Binder design against a DUF1643 domain-containing protein from Thalassolituus

A tryptophan on one of the target's helices is the landmark of this site. Beside it runs a largely hydrophobic β-strand whose backbone is available for pairing, with more helical surface on the far side. The starting design is a 68-residue minibinder. None of these binders has been made or tested, so all structures and effects on binding are computed.

Target sequence: MVACSAAPSLELLSPERGGAGIQRVPSTLSGRADACVYIVNLPADSASLGIVGYTPQLSELIEDAMPLVWHLLARQSLSEQLPIYLFYVNPRDQIGTNAARLLQLLQLMSGKAQIWVPVSTSHSAILHSLRLILPEAVRLDLNHSSLLYVGDNANRKPMKAMAEACGMPFCFHALY

Starting binder: QSREEVVEALAELFRRRGIPVDLERVGPDNPNVYEIELKLPNRIRIYIIFPDSMPALSELVFRFPRRR

Here is the predicted structure of the unmutated complex.
Amino acid sequence: MVACSAAPSLELLSPERGGAGIQRVPSTLSGRADACVYIVNLPADSASLGIVGYTPQLSELIEDAMPLVWHLLARQSLSEQLPIYLFYVNPRDQIGTNAARLLQLLQLMSGKAQIWVPVSTSHSAILHSLRLILPEAVRLDLNHSSLLYVGDNANRKPMKAMAEACGMPFCFHALY
Amino acid sequence: QSREEVVEALAELFRRRGIPVDLERVGPDNPNVYEIELKLPNRIRIYIIFPDSMPALSELVFRFPRRR
Repeated sequence: MVACSAAPSLELLSPERGGAGIQRVPSTLSGRADACVYIVNLPADSASLGIVGYTPQLSELIEDAMPLVWHLLARQSLSEQLPIYLFYVNPRDQIGTNAARLLQLLQLMSGKAQIWVPVSTSHSAILHSLRLILPEAVRLDLNHSSLLYVGDNANRKPMKAMAEACGMPFCFHALY
Repeated sequence: QSREEVVEALAELFRRRGIPVDLERVGPDNPNVYEIELKLPNRIRIYIIFPDSMPALSELVFRFPRRR
């Protein structure tokens, strides 16, 4: 088994390496695909903005996740980059609502290759949402899709078990 | 309206990290899909898909697959 490689380097977004550490990929000149990152299921109401729309925890979560996304993109061949889905599980939504939307994403991923990264300000919301759809998810063809869980080490084992039940390679990165 | 405010807040998060960005709405027809383009040497496009755009998710991903 080739799990996700060793813990990702966060050089891409460090203050000394933010814009300077990221390689340039001309989107139109080489015929190579641009890297595509999808941020899915963010709250869309105005109360989610400014002072309230992104709580400090949500902003920190995205800031912590994006360097890992850059690391994944940097490790991929420019001609073979996989789509990366950052799926926000909003703990203020009903768990069934988050679960249904997550299932929609996994159904889209069925039979295809990509990386998905569930994120939330509530680590248990991720676990519970995935657990709720697990009976349907195990019926999908997800063996070419990798799950990168960025979160609490306490949830690592049950998240890994569910990823493996669906046939997905699993990677874990602890938030500090 | 509020979708645009969320996208701008996210873009500002990148700007605070020293990454210049461009914003645009991808499709004039709909659904409302927003693109944040990070102006880096390896140009990175981030697509923002809100909950009300989830029913069209397959169409959105189909339009932006890996190019070969």

The binder's third strand pairs with the target's Ala35 to Asn41. Its first helix lies against target Ala44, Leu49, Ile62, Met66 and Trp70, and its second meets target Tyr85, Leu105 and Leu108. Each trial changes the best binder so far, called the parent, and is compared with it.

Trial 1. Ile48→Met replaces a residue of the binder's pairing strand that rests on target Ile39. The change is predicted to be neutral, and the parent stays. Methionine leans on target Leu42 instead, and binder Ile49 adds a backbone hydrogen bond to that same leucine. One hydrophobic contact appears to have been traded for another of similar worth.

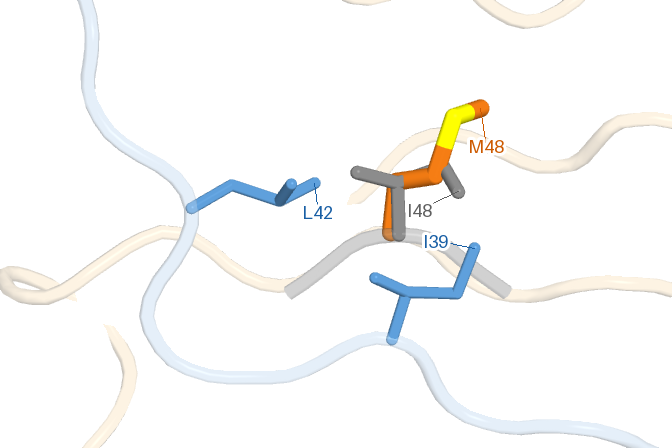
Ile48→Met near target Ile39 and Leu42, with the old side chain in gray, the new one in orange and target residues in blue. Dashes in these pictures mark polar contacts in a single prediction; the text counts only contacts that most of the models share.

Trial 2. Arg67→Gly removes a side chain from the binder's tail, where it has no lasting contact with the target. Predicted binding is essentially unchanged, so the change is not kept. Glycine also stays clear of the target, while binder Arg17 picks up a contact with target Gln23. The tail arginine probably contributes little to this interface.

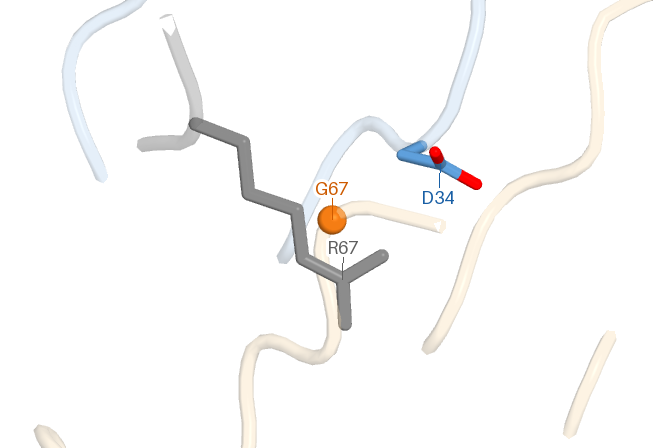
Arg67→Gly with target Asp34, the old binder superimposed on the new pose.

Trial 3. Phe14→Met/Arg45→His/Ile49→Tyr/Val61→Leu alters both helices and the pairing strand. In the parent, Phe14 covers target Met66 and Trp70, and Arg45 forms a salt bridge with target Asp34. Ile49 lies on target Val40, and Val61 meets target Tyr85 and Leu108. The variant is expected to be a weaker binder and is set aside. Met14 keeps Trp70 but misses Met66, and His45 retains the backbone pairing without the salt bridge. Tyr49 adds contact with target Tyr38 and a backbone bond to Leu42, while Leu61 keeps the valine's partners. Elsewhere, binder Ser58 gains target Leu108, but binder Ile48 and Leu57 lose target Ile39 and Leu105, respectively. The lost packing and charge pairing may outweigh the gains, though no single change can be blamed.

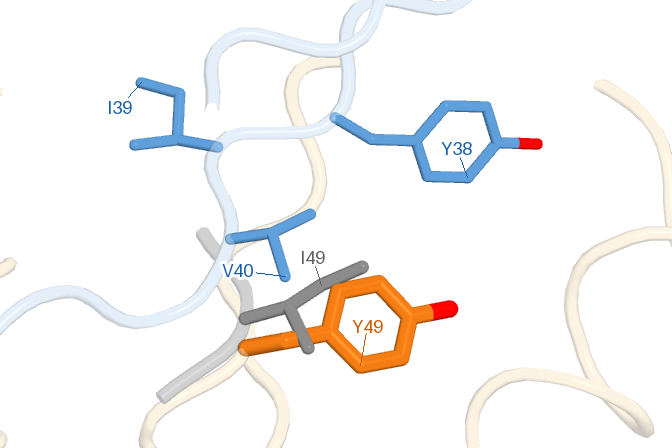
Ile49→Tyr beside target Tyr38, Ile39 and Val40.

Trial 4. Phe50→Lys acts at the end of the pairing strand, where the ring sits against the target loop of Leu42, Pro43 and Ala44. This is predicted to impair binding severely, and phenylalanine stays. The variant has no reliable bound pose, so its contacts cannot be read. A flexible, charged lysine is probably a poor substitute for a broad ring on these nonpolar residues.

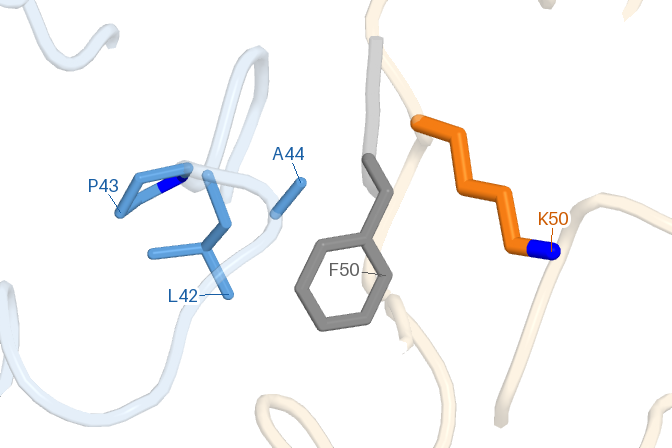
Phe50→Lys at target Leu42, Pro43 and Ala44.

Trial 5. Met54→Trp enlarges a residue in the loop before the binder's second helix, which touches target Val40, Arg101 and Gln104. The change is predicted to be deleterious and is dropped. Tryptophan keeps Val40 and Arg101, gives up Gln104, and reaches target Phe87 and Leu105. The binder also shifts, and its Arg45 no longer packs against target Asp34. The rigid ring may fit only by displacing the rest of the interface, which would offset its new hydrophobic contacts.

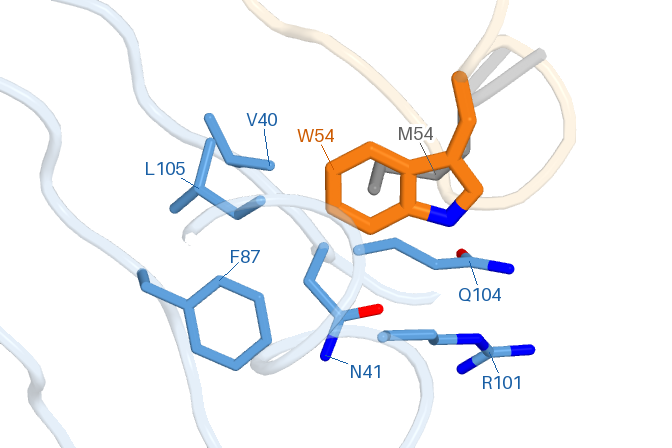
Met54→Trp among target Val40, Asn41, Phe87, Arg101, Gln104 and Leu105.

Trial 6. Leu57→Glu puts a charge on the binder's second helix, where leucine lies against target Leu105 and Leu108. A weaker binder is expected, and the parent is retained. Glutamate finds no steady partner and the pose moves. Binder Arg17 gains target Gln23, but binder Phe14 loses target Met66 and binder Arg45 stops packing on target Asp34. The likely cost is the loss of leucine-to-leucine packing, which a carboxylate cannot supply.

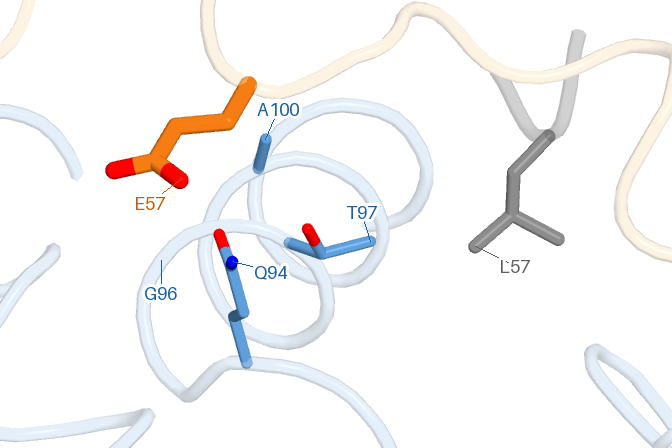
Leu57→Glu with target Gln94, Gly96, Thr97 and Ala100, the old binder superimposed on the new pose.

Trial 7. Ile46→Gln changes the middle of the pairing strand, where isoleucine contacts target Ile39. The prediction is a much weaker binder, so isoleucine remains. No dependable pose emerges for the variant. Glutamine plausibly brings a polar amide into a hydrophobic seam, and it also lacks the β-branching that favors a strand.

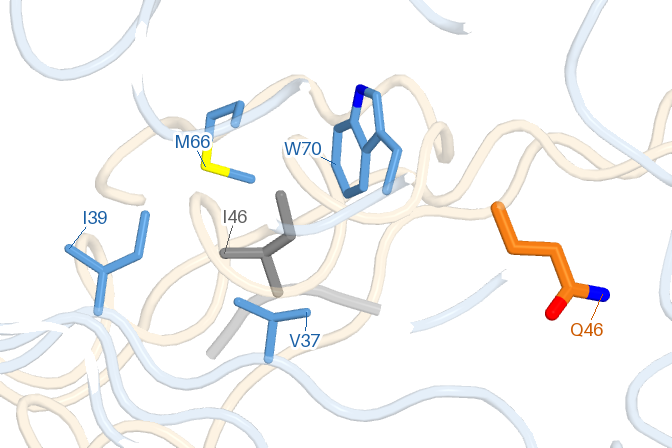
Ile46→Gln near target Val37, Ile39, Met66 and Trp70, the variant superimposed on the earlier design's pose.

Trial 8. Glu5→Gln/Val6→Phe/Leu13→Trp/Phe50→Leu mainly reworks the binder's first helix. Glu5 only grazes target Ser46, Val6 touches target Ala44 and Leu49, and Leu13 sits against target Ser59, Ile62 and Glu63. Phe50 covers the target loop from Leu42 to Ala44. Together the changes are predicted to be strongly deleterious, and none is carried forward. The complex cannot be modelled with confidence. Large rings at positions 6 and 13 might crowd the helix off the target, and leucine at 50 might cover the loop less well, but these effects cannot be separated.

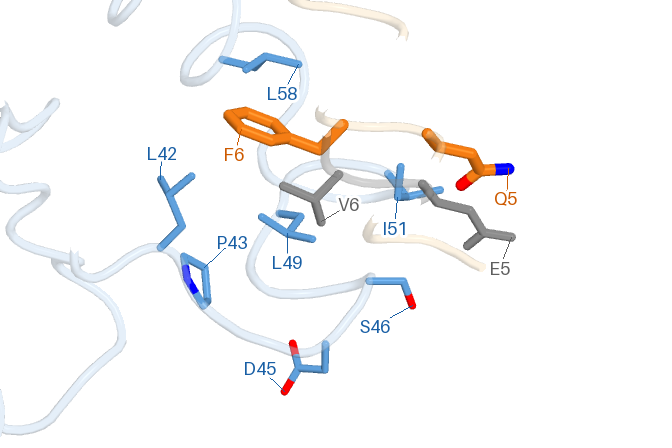
Val6→Phe and Glu5→Gln near target Leu42, Pro43, Asp45, Ser46, Leu49, Ile51 and Leu58.

Trial 9. Leu10→Trp/Leu40→Ile/Ile46→Gly/Tyr47→Trp involves the first helix, a loop and the pairing strand. Leu10 touches target Ile62, Leu40 has no stable target contact, and Ile46 touches target Ile39. Tyr47 lies over target Cys36 and Tyr38 while its backbone bonds to Val37 and Ile39. The set is predicted to impair binding greatly and is discarded. It yields no trustworthy pose. Glycine at 46 removes the hydrophobic side chain that trial 7 suggests is needed, although either tryptophan or the loop change could also contribute.

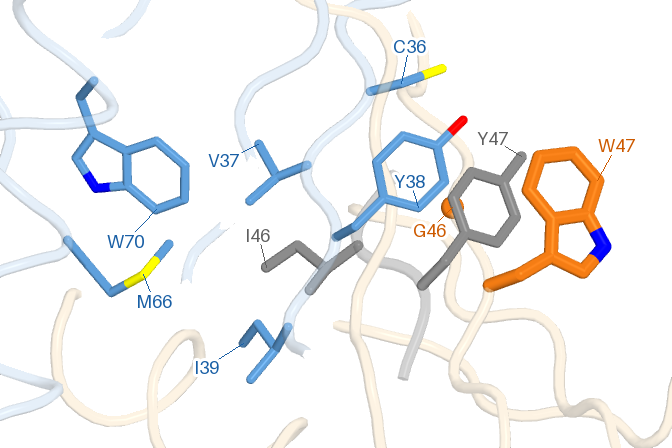
Tyr47→Trp and Ile46→Gly with target Cys36, Val37, Tyr38, Ile39, Met66 and Trp70, the variant superimposed on the earlier design's pose.

Trial 10. Leu23→Ile swaps isomers in the binder's first strand, at a position with no persistent target contact. The change is predicted to be beneficial, and this variant becomes the parent. Isoleucine does not engage the target either, so the contacts do not explain the gain. Its preference for strands may help steady the binder's own fold.

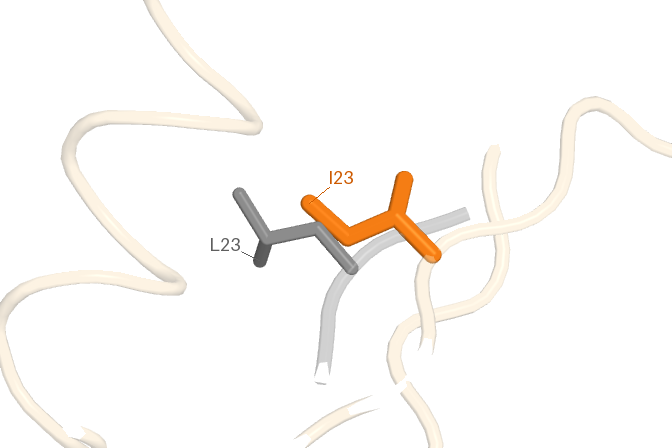
Leu23→Ile, with no target residue close enough to be drawn.

Trial 11. Pro51→Ala comes just after the pairing strand, where the parent's proline touches target Asn41, Leu42 and Arg101. The variant is expected to be a stronger binder and takes over as parent, with Ile23 retained. Alanine keeps the Asn41 contact, loses Arg101, and forms a backbone hydrogen bond with target Leu42. Binder Met54 moves from target Val40 and Gln104 to Asn41, and binder Ile44 gains target Leu29. Proline has no backbone NH to donate, so freeing that group probably lets the strand pairing run further.

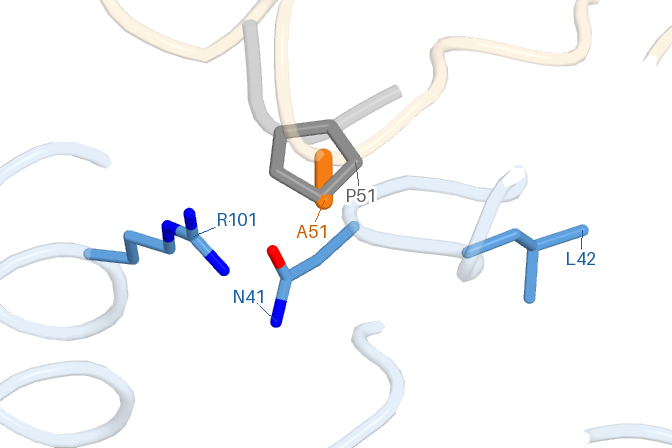
Pro51→Ala beside target Asn41, Leu42 and Arg101.

Trial 12. Ile49→Val shortens a strand residue that lies on target Val40 and pairs with the backbone of target Ile39 and Asn41. Little difference in binding is predicted, and the parent keeps isoleucine. Valine preserves those interactions and adds a backbone bond to target Leu42. Binder Ile44, Phe50 and Leu57 lose target Leu29, Pro43 and Leu105, respectively. Either β-branched side chain seems adequate here, with the gain and losses roughly cancelling.

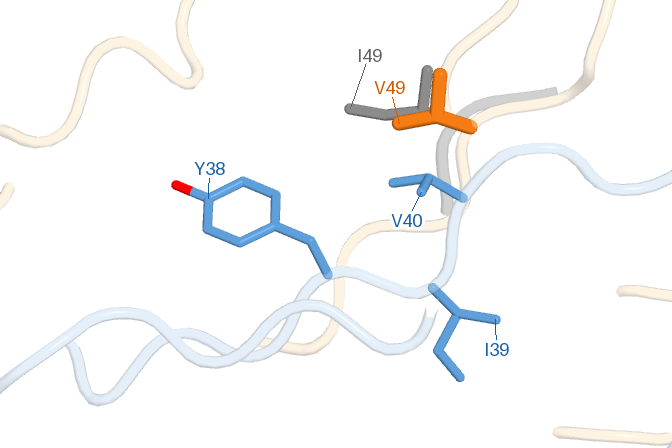
Ile49→Val against target Tyr38, Ile39 and Val40.

Trial 13. Leu57→Met returns to the binder residue that contacts target Leu105 and Leu108. It is predicted to impair binding and is not adopted. Methionine holds no steady contact with the target. Binder Val61 also loses target Tyr38 and Leu108, and binder Met54 loses target Asn41. Since glutamate and methionine both give up this patch, leucine's compact, branched shape seems to matter as well as its hydrophobicity.

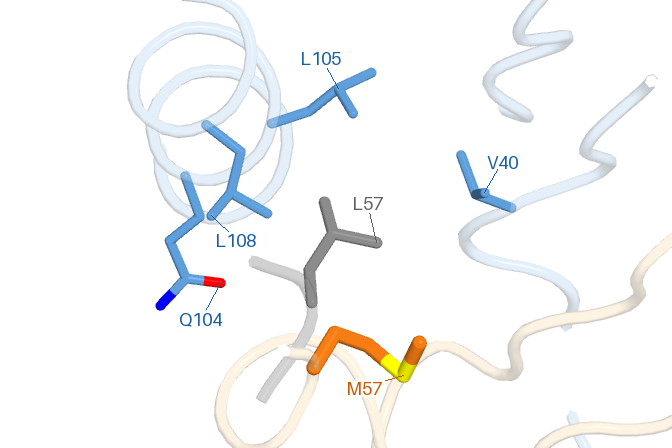
Leu57→Met near target Val40, Gln104, Leu105 and Leu108.

Trial 14. Ile19→Leu changes the loop after the binder's first helix, where isoleucine only brushes target Ile22 and Val25. This variant is expected to be a far weaker binder, and the parent stands. Leucine settles against target Ile22 and Gln23, while binder Met54 and Phe62 gain target Val40 and Leu108, respectively. However, binder Leu13 loses target Ser59, Phe14 loses Trp70, and Ile44 loses Leu29. The new local fit may pull the first helix out of place, though the contacts do not fully explain so large a drop.

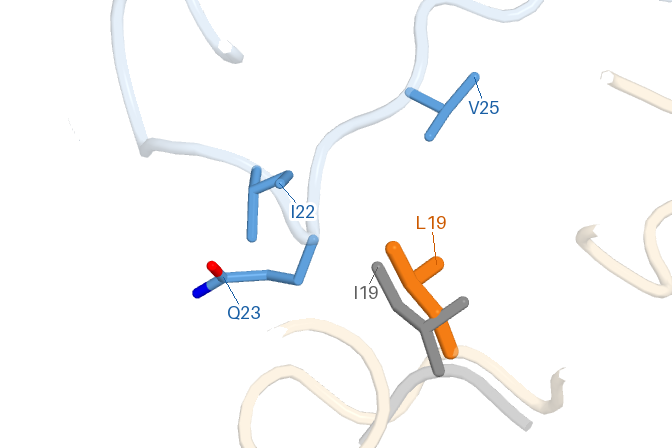
Ile19→Leu next to target Ile22, Gln23 and Val25.

Trial 15. Arg3→Glu/Glu4→Arg/Ala9→Glu/Asn42→Arg rearranges charges on the first helix and in the loop leading into the pairing strand. In the parent, Arg3 touches target Ala44, Asn42 touches target Ser30, and neither Glu4 nor Ala9 has a steady target contact. The combination is predicted to improve binding and is kept. Glu3 still meets Ala44, Arg4 remains free of the target, and Glu9 reaches target Leu49. Arg42 stretches along target Leu29, Ser30 and Ala35, and hydrogen-bonds to Gln81 and the backbone of Ala33. Its binder neighbor Arg43 gains a salt bridge with target Asp34 and a backbone bond to Ala35. A better-anchored loop is a plausible explanation, but Arg42 was not tried alone and cannot take sole credit.

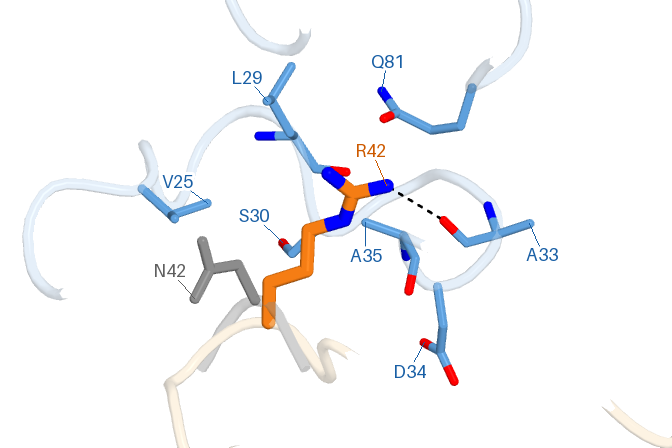
Asn42→Arg among target Val25, Leu29, Ser30, Ala33, Asp34, Ala35 and Gln81.

The best design overall carries Arg3→Glu/Glu4→Arg/Ala9→Glu/Leu23→Ile/Asn42→Arg/Pro51→Ala. It is expected to be a much stronger binder than the starting design, and its interface is modelled with confidence.

Final binder: QSEREVVEELAELFRRRGIPVDIERVGPDNPNVYEIELKLPRRIRIYIIFADSMPALSELVFRFPRRR

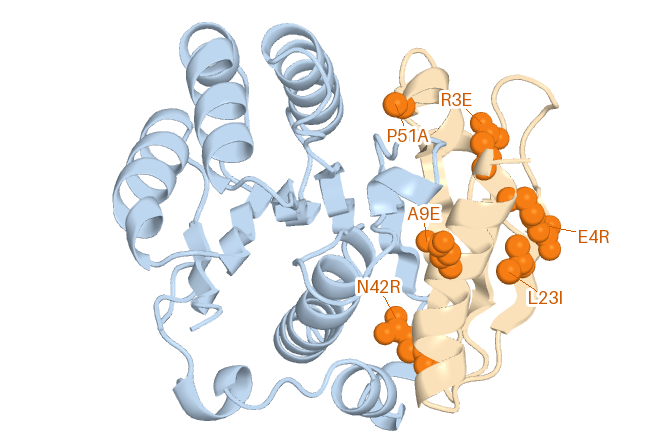
The whole final complex, with the target in pale blue, the binder in pale orange and side chains that differ from the start as orange spheres.

The predictions favor a binder whose strand pairs with the target backbone from Ala35 through Leu42. On that strand, they favor a hydrophobic isoleucine at binder position 46 against target Ile39 and phenylalanine at 50 against target Leu42, Pro43 and Ala44. Position 51 does better with alanine, which has a free backbone NH, than with proline. Methionine is tolerated at 48 and valine at 49. At the strand's entrance, the best design uses Arg42 and Arg43 to reach target Ala33, Asp34 and Gln81, although that support comes from a combined change.

Around the strand, the predictions favor leucine at binder position 57 for target Leu105 and Leu108, methionine over tryptophan at 54, and isoleucine at 19 and 23. The best design also keeps Val6, Leu13 and Phe14 on the first helix's nonpolar face, Arg17 paired with target Glu63, and Leu38 and Ile44 against target Trp70. The main things to avoid are polar or charged replacements at 46, 50 and 57, and the assumption that a similar side chain is safe at 19 or 57. Large rings added to the first helix also deserve caution, though they were tried only alongside other changes.